# Mutating an antibody Fv against a Gemmatimonadota arabinanase C-terminal domain protein

The target is an extracellular endo-alpha-(1->5)-L-arabinanase C-terminal domain-containing protein from unclassified Gemmatimonadota, possibly just one domain of it.

Target: MRPLLLSTIVLATAYAGAASAQNIKRSDLAGTWEVKTDSGVASVIRVSANGKRWTLAFAGRKPIALRVVASGGDSIVLQAGRFPSVLRPGQTVTRLREVGHFTGDAVTGTYEAHYAKGGVLNGTFSGTRKTK

Starting Fv: VH: DVQLQESGPSLVKPSQTLSLTCSVTGDTKSIDDWSWIRKFPGNRLEYMGYVFDHDYSEYNPSLKSRISITRDTSKNQYYLDLNSVTTEDTATYYCANGDLLYWGQGTLVTVSA VL: DIVLTQSPATLSVTPGNSVSLSCRASQSVGSDLHWYQQKSHESPRLLIKAASTRASGIPSRFSGSGSGTDFTLSINSVETEDFGMYFCQQDSTQLPTFGGGTKLEIK

This is the structural model for those sequences.
């Protein structure tokens, strides 16, 4: 972060996060993203050519919808509905919320998994785009 | 550069399944989702659903128990199946790409005894 | 789902005059609002994408404006070929929705 002016004049400095001044176009994210969580759960995110269709698939499972809820800067907020938990066999995730930060062919982010029993699991994920 | 053409019956009886085919020609390399839309008498448009890639579909909730949209991965074709039709399903049916930029000519399907 | 309300339902205009068509969304769609023209017995034709960008081959007399919930399609100096139906469409959600349409007719 630039030093803020201690003087009476506000100086604009270059932000370390120059990417936050440019919004990512969802169509620039088109392709297949291989993603892994901090607990080792692997998944594939597919993004359509126009960036409007997003799906999430865990290994051996059919894809489910992944809705874009918000976007800004380098970040995309994503949400998936109900699915059987990978980490907690026999339990159901009722809502998955993810915040992904995209740079080129890399993504890093955080997730919140909300369970039918009422618990919330937080974690991180990272991934790379393997096909466009 | 991309052309779409609907084909199928123009008359279907109530309770039957309406089955339509969309045939696609041209450069589809950058197109990965495909839609069906219908226009009712009175000029109301309804988005029916889509298939993304070849393995994910999503449908208008008003149709979800009756509709299937599928794609043959070996052909440049995708399909609409609408079960248990009534006279209220009389409409002009269009296929289109996901951006709704390329549209077929449309095919009028009348549901009548 | 997001409801798009178009007004007026019918707009009568003498060729040469300018008109504005309104589309209001029940919740914000950002710039994910598009305009289509449909003439009798034809397929819909994209006019304006992303609120304000003219599609390829669309005459400059067509323009779009707005963001969020309030959108306008403007046609400067209406020509006889412009009569027909106009629809707004949003794709900010997984399933797009269409407005009810505005009929542009002569007079």
């Amino acid at each position: 972060m630039r030093p803020l002016l201690l003087s009476t004049i506000v100086l604009a400095t270059a932000y370390a996060g120059a990417a936050s001044a440019q919004n990512i176009k969802r169509s620039d994210l088109a392709g297949t993203w291989e993603v892994k969580t901090d607990s080792g759960v692997a998944s594939v995110i597919r993004v359509s050519a126009n960036g409007k269709r997003w799906t999430l698939a865990f290994a051996g499972r059919k894809p489910i919808a992944l809705r874009v809820v918000a976007s800004g800067g380098d970040s995309i907020v994503l949400q998936a509905g109900r699915f059987p938990s990978v980490l907690r066999p026999g339990q159901t995730v009722t809502r998955l919320r993810e915040v992904g930060h995209f740079t080129g062919d890399a993504v890093t982010g955080t997730y919140e998994a909300h369970y039918a029993k009422g618990g919330v699991l937080n974690g991180t994920f990272s991934g790379t785009r393997k096909t466009k | 550069d991309v052309q779409l053409q609907e084909s199928g019956p123009s008359l279907v009886k109530p309770s039957q399944t309406l089955s339509l085919t969309c045939s696609v020609t041209g450069d589809t390399k950058s197109i990965d989702d495909w839609s069906w839309i219908r226009k009712f008498p009175g000029n109301r448009l309804e988005y029916m659903g889509y298939v993304f890639d070849h393995d994910y579909s999503e449908y208008n909730p008003s149709l979800k128990s009756r509709i299937s949209i599928t794609r043959d991965t070996s052909k440049n074709q995708y399909y609409l199946d609408l079960n248990s039709v009534t006279t209220e399903d009389t409409a002009t049916y269009y296929c289109a790409n996901g951006d709704l930029l390329y549209w077929g000519q449309g095919t009028l399907v009348t549901v009548s005894a | 789902d997001i409801v798009l309300t178009q007004s007026p339902a019918t707009l009568s205009v003498t060729p040469g005059n300018s008109v504005s068509l309104s589309c209001r969304a029940s919740q914000s769609v950002g710039s994910d609002l598009h305009w289509y023209q449909q003439k009798s017995h034809e397929s819909p034709r994209l006019l304006i994408k992303a609120a304000s960008t003219r599609a390829s081959g669309i005459p400059s007399r067509f323009s779009g404006s707005g963001s969020g919930t309030d959108f306008t399609l403007s046609i400067n100096s209406v020509e006889t070929e412009d009569f027909g139906m106009y629809f707004c469409q949003q794709d900010s959600t997984q399933l797009p929705t269409f407005g009810g349409g505005t009929k542009l007719e002569i007079k």

The site consists of target strand residues R46, V47, T55 and R67, plus loop residues S48, A49, N50, K52, R53 and P63 through A65. The Fv meets this basic surface with aspartates: heavy D33 pairs with R53, heavy D53 with R46, and light D32 and light D91 with K52. Heavy Y50, heavy F52 and heavy Y56 supply aromatic packing.

Binder residues are labelled heavy or light, and unlabelled ones belong to the target. Numbering is sequential along each chain, with no antibody scheme applied. All structures and effects on binding here are computed, not measured.

## Heavy H54P

In silico, the heavy H54P design's affinity improves greatly over the starting Fv. The histidine, in CDR-H2, has no consistent target contact, and the proline only grazes R46. Next door, heavy D53 trades its salt bridge to R46 for a backbone hydrogen bond. Proline restricts the backbone, so the gain may come from settling the loop into a suitable shape. This design becomes the current lead.

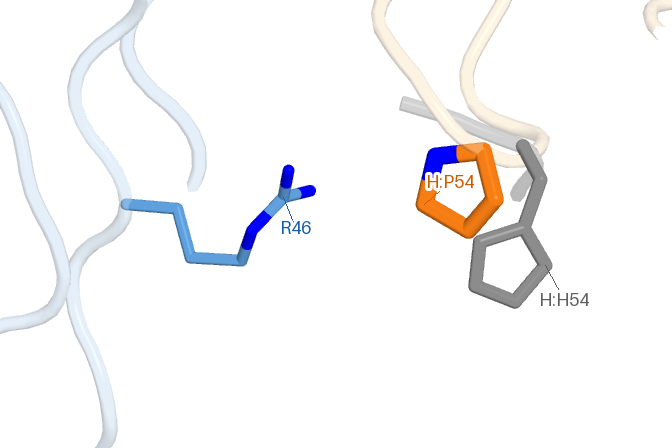
Heavy H54P beside R46, with the old side chain gray, the new one orange and the target blue. Here and below, any dashes link polar atoms that lie close in one sampled model; the text goes by what most predictions agree on, which may be fewer bonds.

## Heavy D33I

Were the current lead to take on heavy D33I, the predicted result would be a large loss of binding. This CDR-H1 aspartate lies against R53 and forms a salt bridge with it. The mutant cannot be placed reliably on the target, plausibly because isoleucine offers the arginine neither charge nor hydrogen bonds.

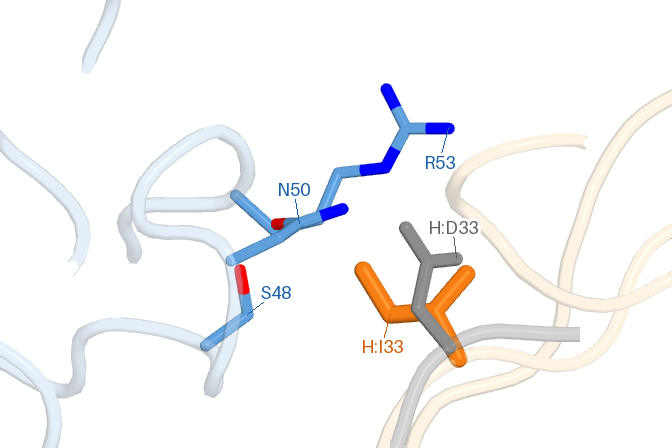
Heavy D33I overlaid on the lead's pose, with target S48, N50 and R53.

## Heavy D32N

As a result of heavy D32N, much of the computed affinity is lost. The aspartate rests on S48 and A49 and hydrogen-bonds to the A49 backbone. Asparagine keeps that bond and adds one to the V47 backbone. Elsewhere, heavy F52 gains contact with V47 and W54, and heavy P54 settles against R46, but heavy D33 stops packing against R53. The charge or that lost packing may matter more than the additions.

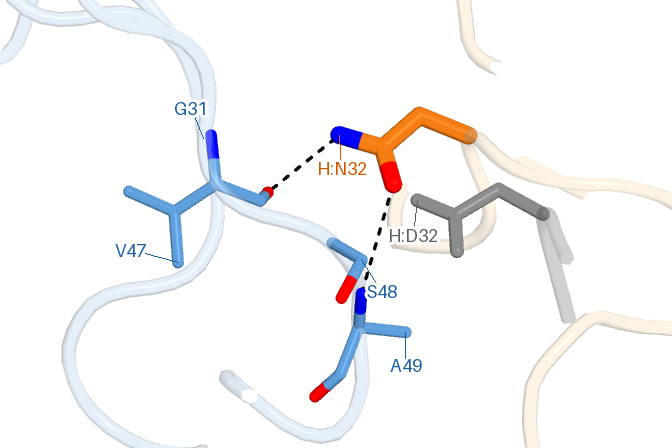
Heavy D32N with target G31, V47, S48 and A49.

## Heavy Y56F

What heavy Y56F does to modelled binding is strengthen it. In the current lead, this CDR-H2 tyrosine covers T55, P63, I64 and A65 and hydrogen-bonds to the A65 backbone. Phenylalanine covers the same residues without the bond. The patch is largely nonpolar, so the hydroxyl may cost more to strip of water than it repays. The mutation joins heavy H54P in the current lead.

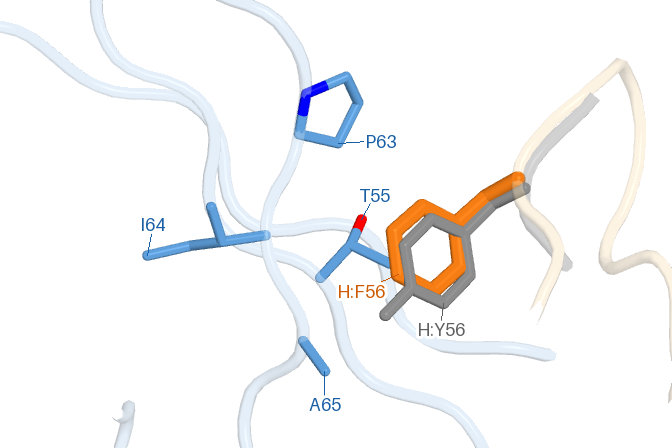
Heavy Y56F with target T55, P63, I64 and A65.

## Heavy D32G and light D32W

Applied together, heavy D32G and light D32W are predicted to be highly detrimental to binding. No dependable pose emerges. Glycine removes the side chain that sits on S48 and A49, while tryptophan puts a bulky neutral ring in place of a CDR-L1 salt bridge to K52. Either or both could be responsible.

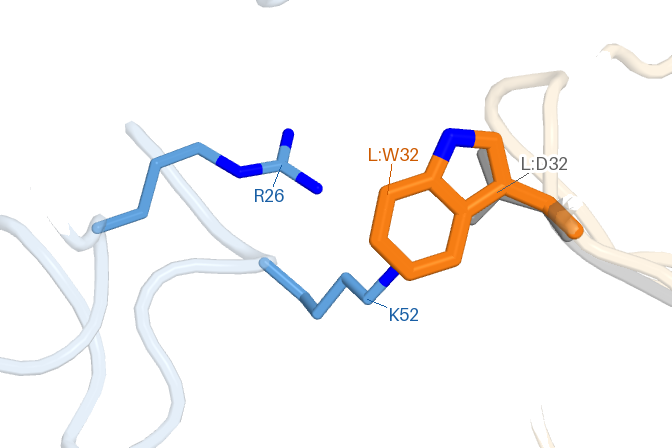
Light D32W overlaid on the lead's pose, with target R26 and K52.

## Light Q94P

In silico, the light Q94P design's affinity is on par with the current lead. Proline preserves this CDR-L3 position's backbone hydrogen bond to R53 and its packing against R67, giving up only the glutamine's hydrogen bond to R67. That bond therefore seems to be worth little. The lead keeps glutamine.

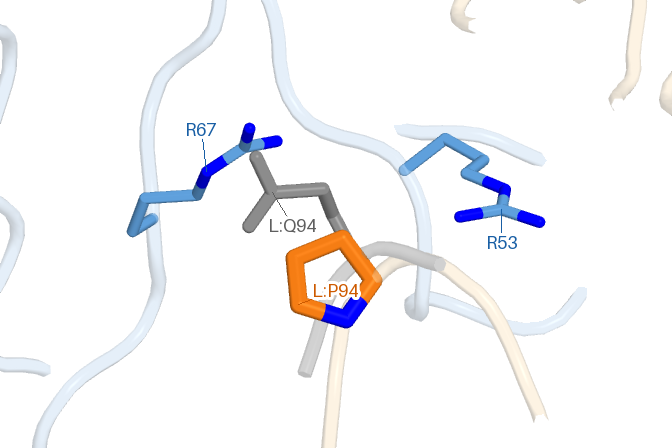
Light Q94P with target R53 and R67.

## Heavy D53N

With heavy D53N, the expected result is a loss of binding. Both residues make the same backbone hydrogen bond to R46, so the contacts don't explain the drop. One possibility is that a negative charge helps near this basic surface even without a direct salt bridge.

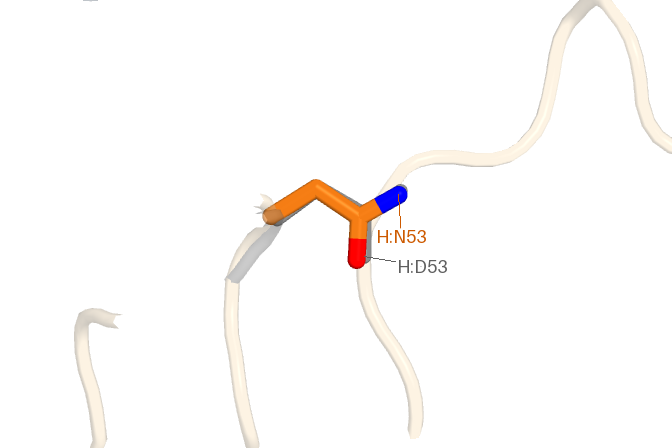
Heavy D53N, with no target residue near enough to be drawn.

## Heavy S30T and light D91N

As a result of heavy S30T and light D91N, predicted affinity is gained. Heavy position 30 only brushes A49, whether serine or threonine. At light position 91, asparagine still lies against K52 but replaces the salt bridge with side-chain and backbone hydrogen bonds. The light chain shows the more visible change, though neither mutation is tested alone, so the credit stays with the pair. Both enter the current lead.

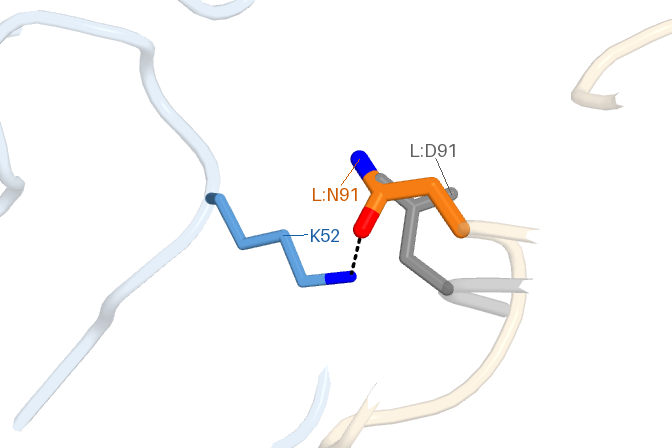
Light D91N with target K52.

## Heavy F56T

What heavy F56T does to computed binding is weaken it sharply. Phenylalanine spans T55, P63, I64 and A65, whereas threonine reaches only T55. Taken with the tyrosine result, this suggests that the patch rewards a broad nonpolar ring.

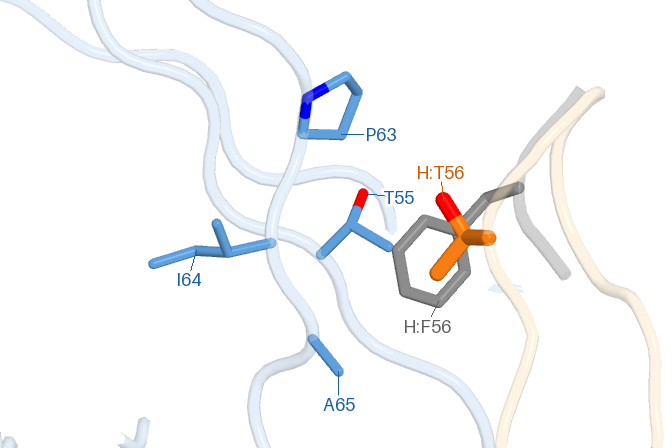
Heavy F56T with target T55, P63, I64 and A65.

## Heavy P54F

Applied to the current lead, heavy P54F is predicted to be very detrimental. Proline's glancing contact with R46 disappears, and phenylalanine finds no stable partner. Heavy D53 reverts from its backbone hydrogen bond to a salt bridge with R46, while heavy D55 also pairs with R46 and touches P63. Histidine and phenylalanine both fare much worse than proline, which supports the idea that loop shape counts for more here than extra salt bridges.

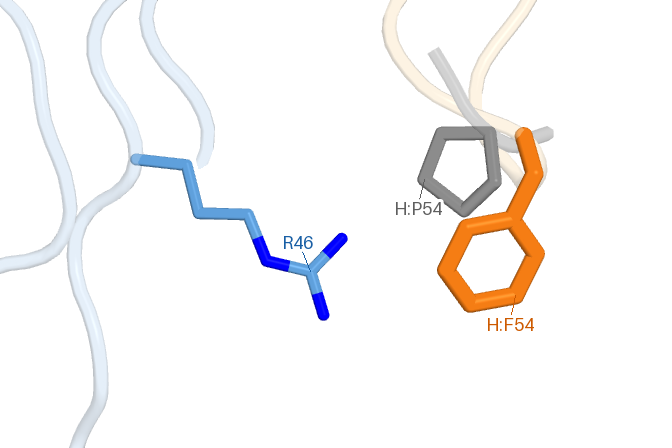
Heavy P54F with target R46.

## Light T93W

In silico, the light T93W design's affinity declines relative to the current lead. The threonine makes a backbone hydrogen bond to K52, and tryptophan loses it while leaning on V69 instead. The new hydrophobic contact apparently doesn't compensate for loosening CDR-L3's hold on K52.

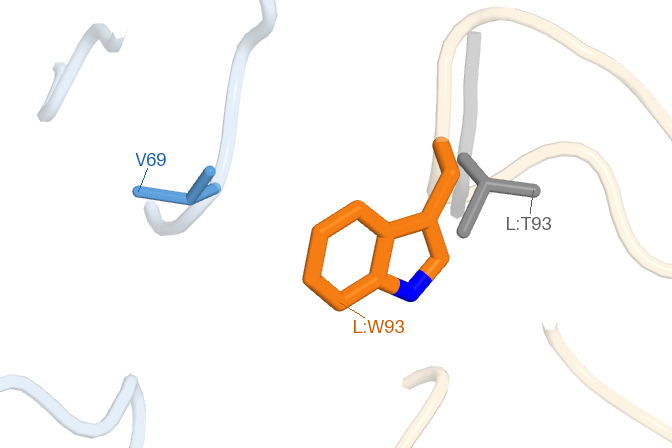
Light T93W with target V69, the earlier binder overlaid on the new pose.

## Heavy D32N and heavy F52M

Were the lead to take on heavy D32N and heavy F52M, the modelled result would be a large loss of binding. Asparagine leaves S48 and A49 and bonds to the V47 backbone. Methionine keeps the phenylalanine's contacts with R46, V47, S48 and R53 but misses T55.

The pose also moves, costing heavy D33 its packing on R53, heavy D53 its backbone bond to R46 and light N91 its backbone bond to K52. Since heavy D32N alone is already very damaging in an earlier lead, methionine's share is unclear.

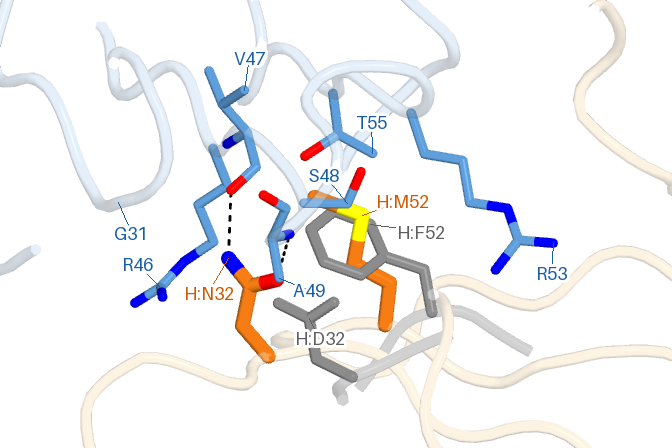
Heavy D32N and heavy F52M with target residues including R46, V47, S48, A49, R53 and T55.

## Heavy F52W

As a result of heavy F52W, predicted affinity is lost. Tryptophan retains all the phenylalanine's partners and adds W54, and heavy D33 gains a hydrogen bond to N50. Those contacts don't account for the decline, although the larger ring may fit less comfortably in the middle of the site.

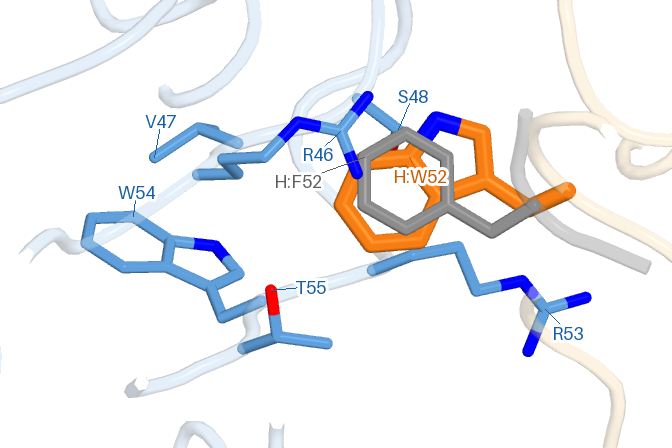
Heavy F52W with target R46, V47, S48, R53, W54 and T55.

## Heavy F52Y

What heavy F52Y is expected to do to binding is weaken it severely. Phenylalanine nestles among R46, V47, S48, R53 and T55, but the tyrosine design has no trustworthy bound arrangement. The added hydroxyl may lack room or a hydrogen-bonding partner.

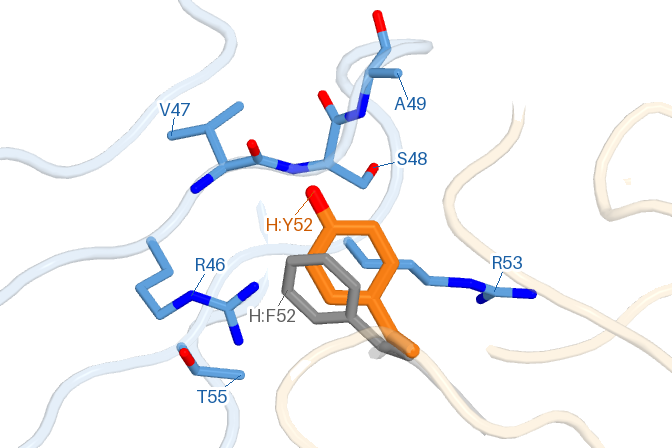
Heavy F52Y overlaid on the lead's pose, with target R46 through A49, R53 and T55.

## Heavy D32E

Heavy D32E is predicted to be strongly detrimental to binding. The aspartate fits against S48 and A49 and bonds to the A49 backbone, whereas glutamate leaves the pose uncertain. Glutamate keeps the charge but is longer, and asparagine keeps the size but is neutral, so this position seems to need both properties.

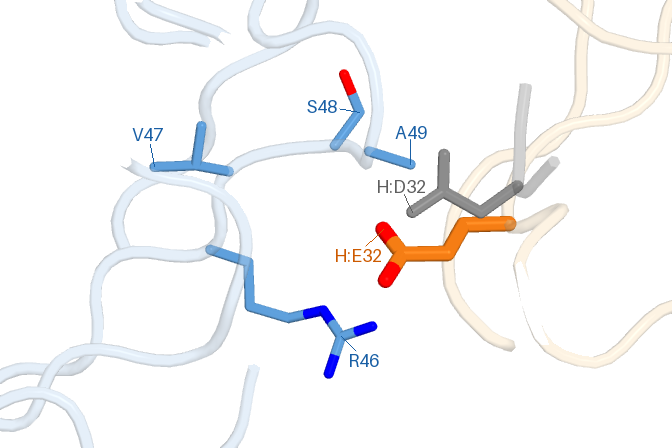
Heavy D32E with target R46, V47, S48 and A49.

## Heavy Y50K and heavy F52H

In silico, affinity with heavy Y50K and heavy F52H falls far below the current lead. Both original rings lie against R53, and the double mutant has no reliable placement. Lysine would bring a positive charge next to that arginine, and histidine would make the central ring smaller and more polar. Their effects can't be separated here.

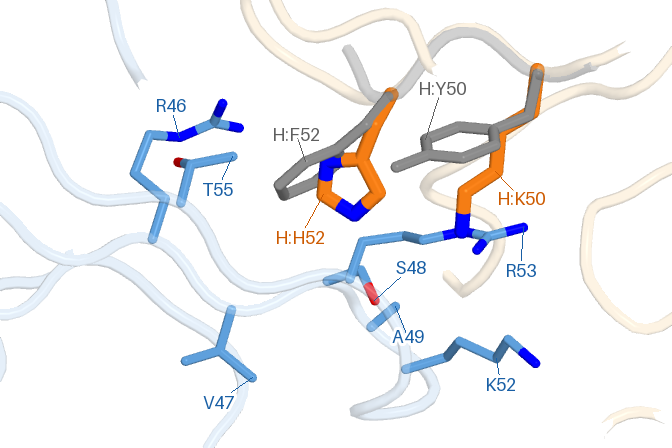
Heavy Y50K and heavy F52H overlaid on the lead's pose, with target R46 through A49, K52, R53 and T55.

## The final design

The best design carries heavy S30T, heavy H54P, heavy Y56F and light D91N. It is predicted to bind far better than the starting Fv, and its interface is modelled with confidence.

Final Fv: VH: DVQLQESGPSLVKPSQTLSLTCSVTGDTKTIDDWSWIRKFPGNRLEYMGYVFDPDFSEYNPSLKSRISITRDTSKNQYYLDLNSVTTEDTATYYCANGDLLYWGQGTLVTVSA VL: DIVLTQSPATLSVTPGNSVSLSCRASQSVGSDLHWYQQKSHESPRLLIKAASTRASGIPSRFSGSGSGTDFTLSINSVETEDFGMYFCQQNSTQLPTFGGGTKLEIK

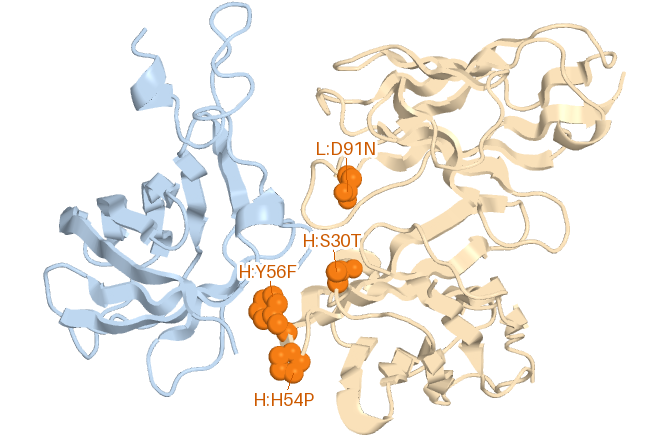
The final complex, with the target pale blue, the binder pale orange and the mutated side chains as orange spheres.

## What this target wants

The predictions favor plain aromatic rings over the target's strand and nonpolar patch: heavy F52 against R46, V47, S48, R53 and T55, and heavy F56 across T55 and P63 through A65. Between them they favor heavy D53 and heavy P54, the proline probably for loop shape.

They also favor short acidic side chains in CDR-H1, with heavy D32 at the A49 backbone and heavy D33 paired with R53. Heavy Y47, heavy Y50 and light Q94 also engage R53, while heavy D99 bonds to N50. At K52, neutral hydrogen bonding from light N91 and light T93 appears sufficient.

The changes to avoid, going by these models, are neutralizing heavy D32, heavy D33 or heavy D53, lengthening heavy D32, enlarging heavy F52, shrinking heavy F56, and putting bulky aromatics at heavy position 54 or light position 93. Extra contacts alone are a poor guide, since several designs add them and still lose predicted affinity.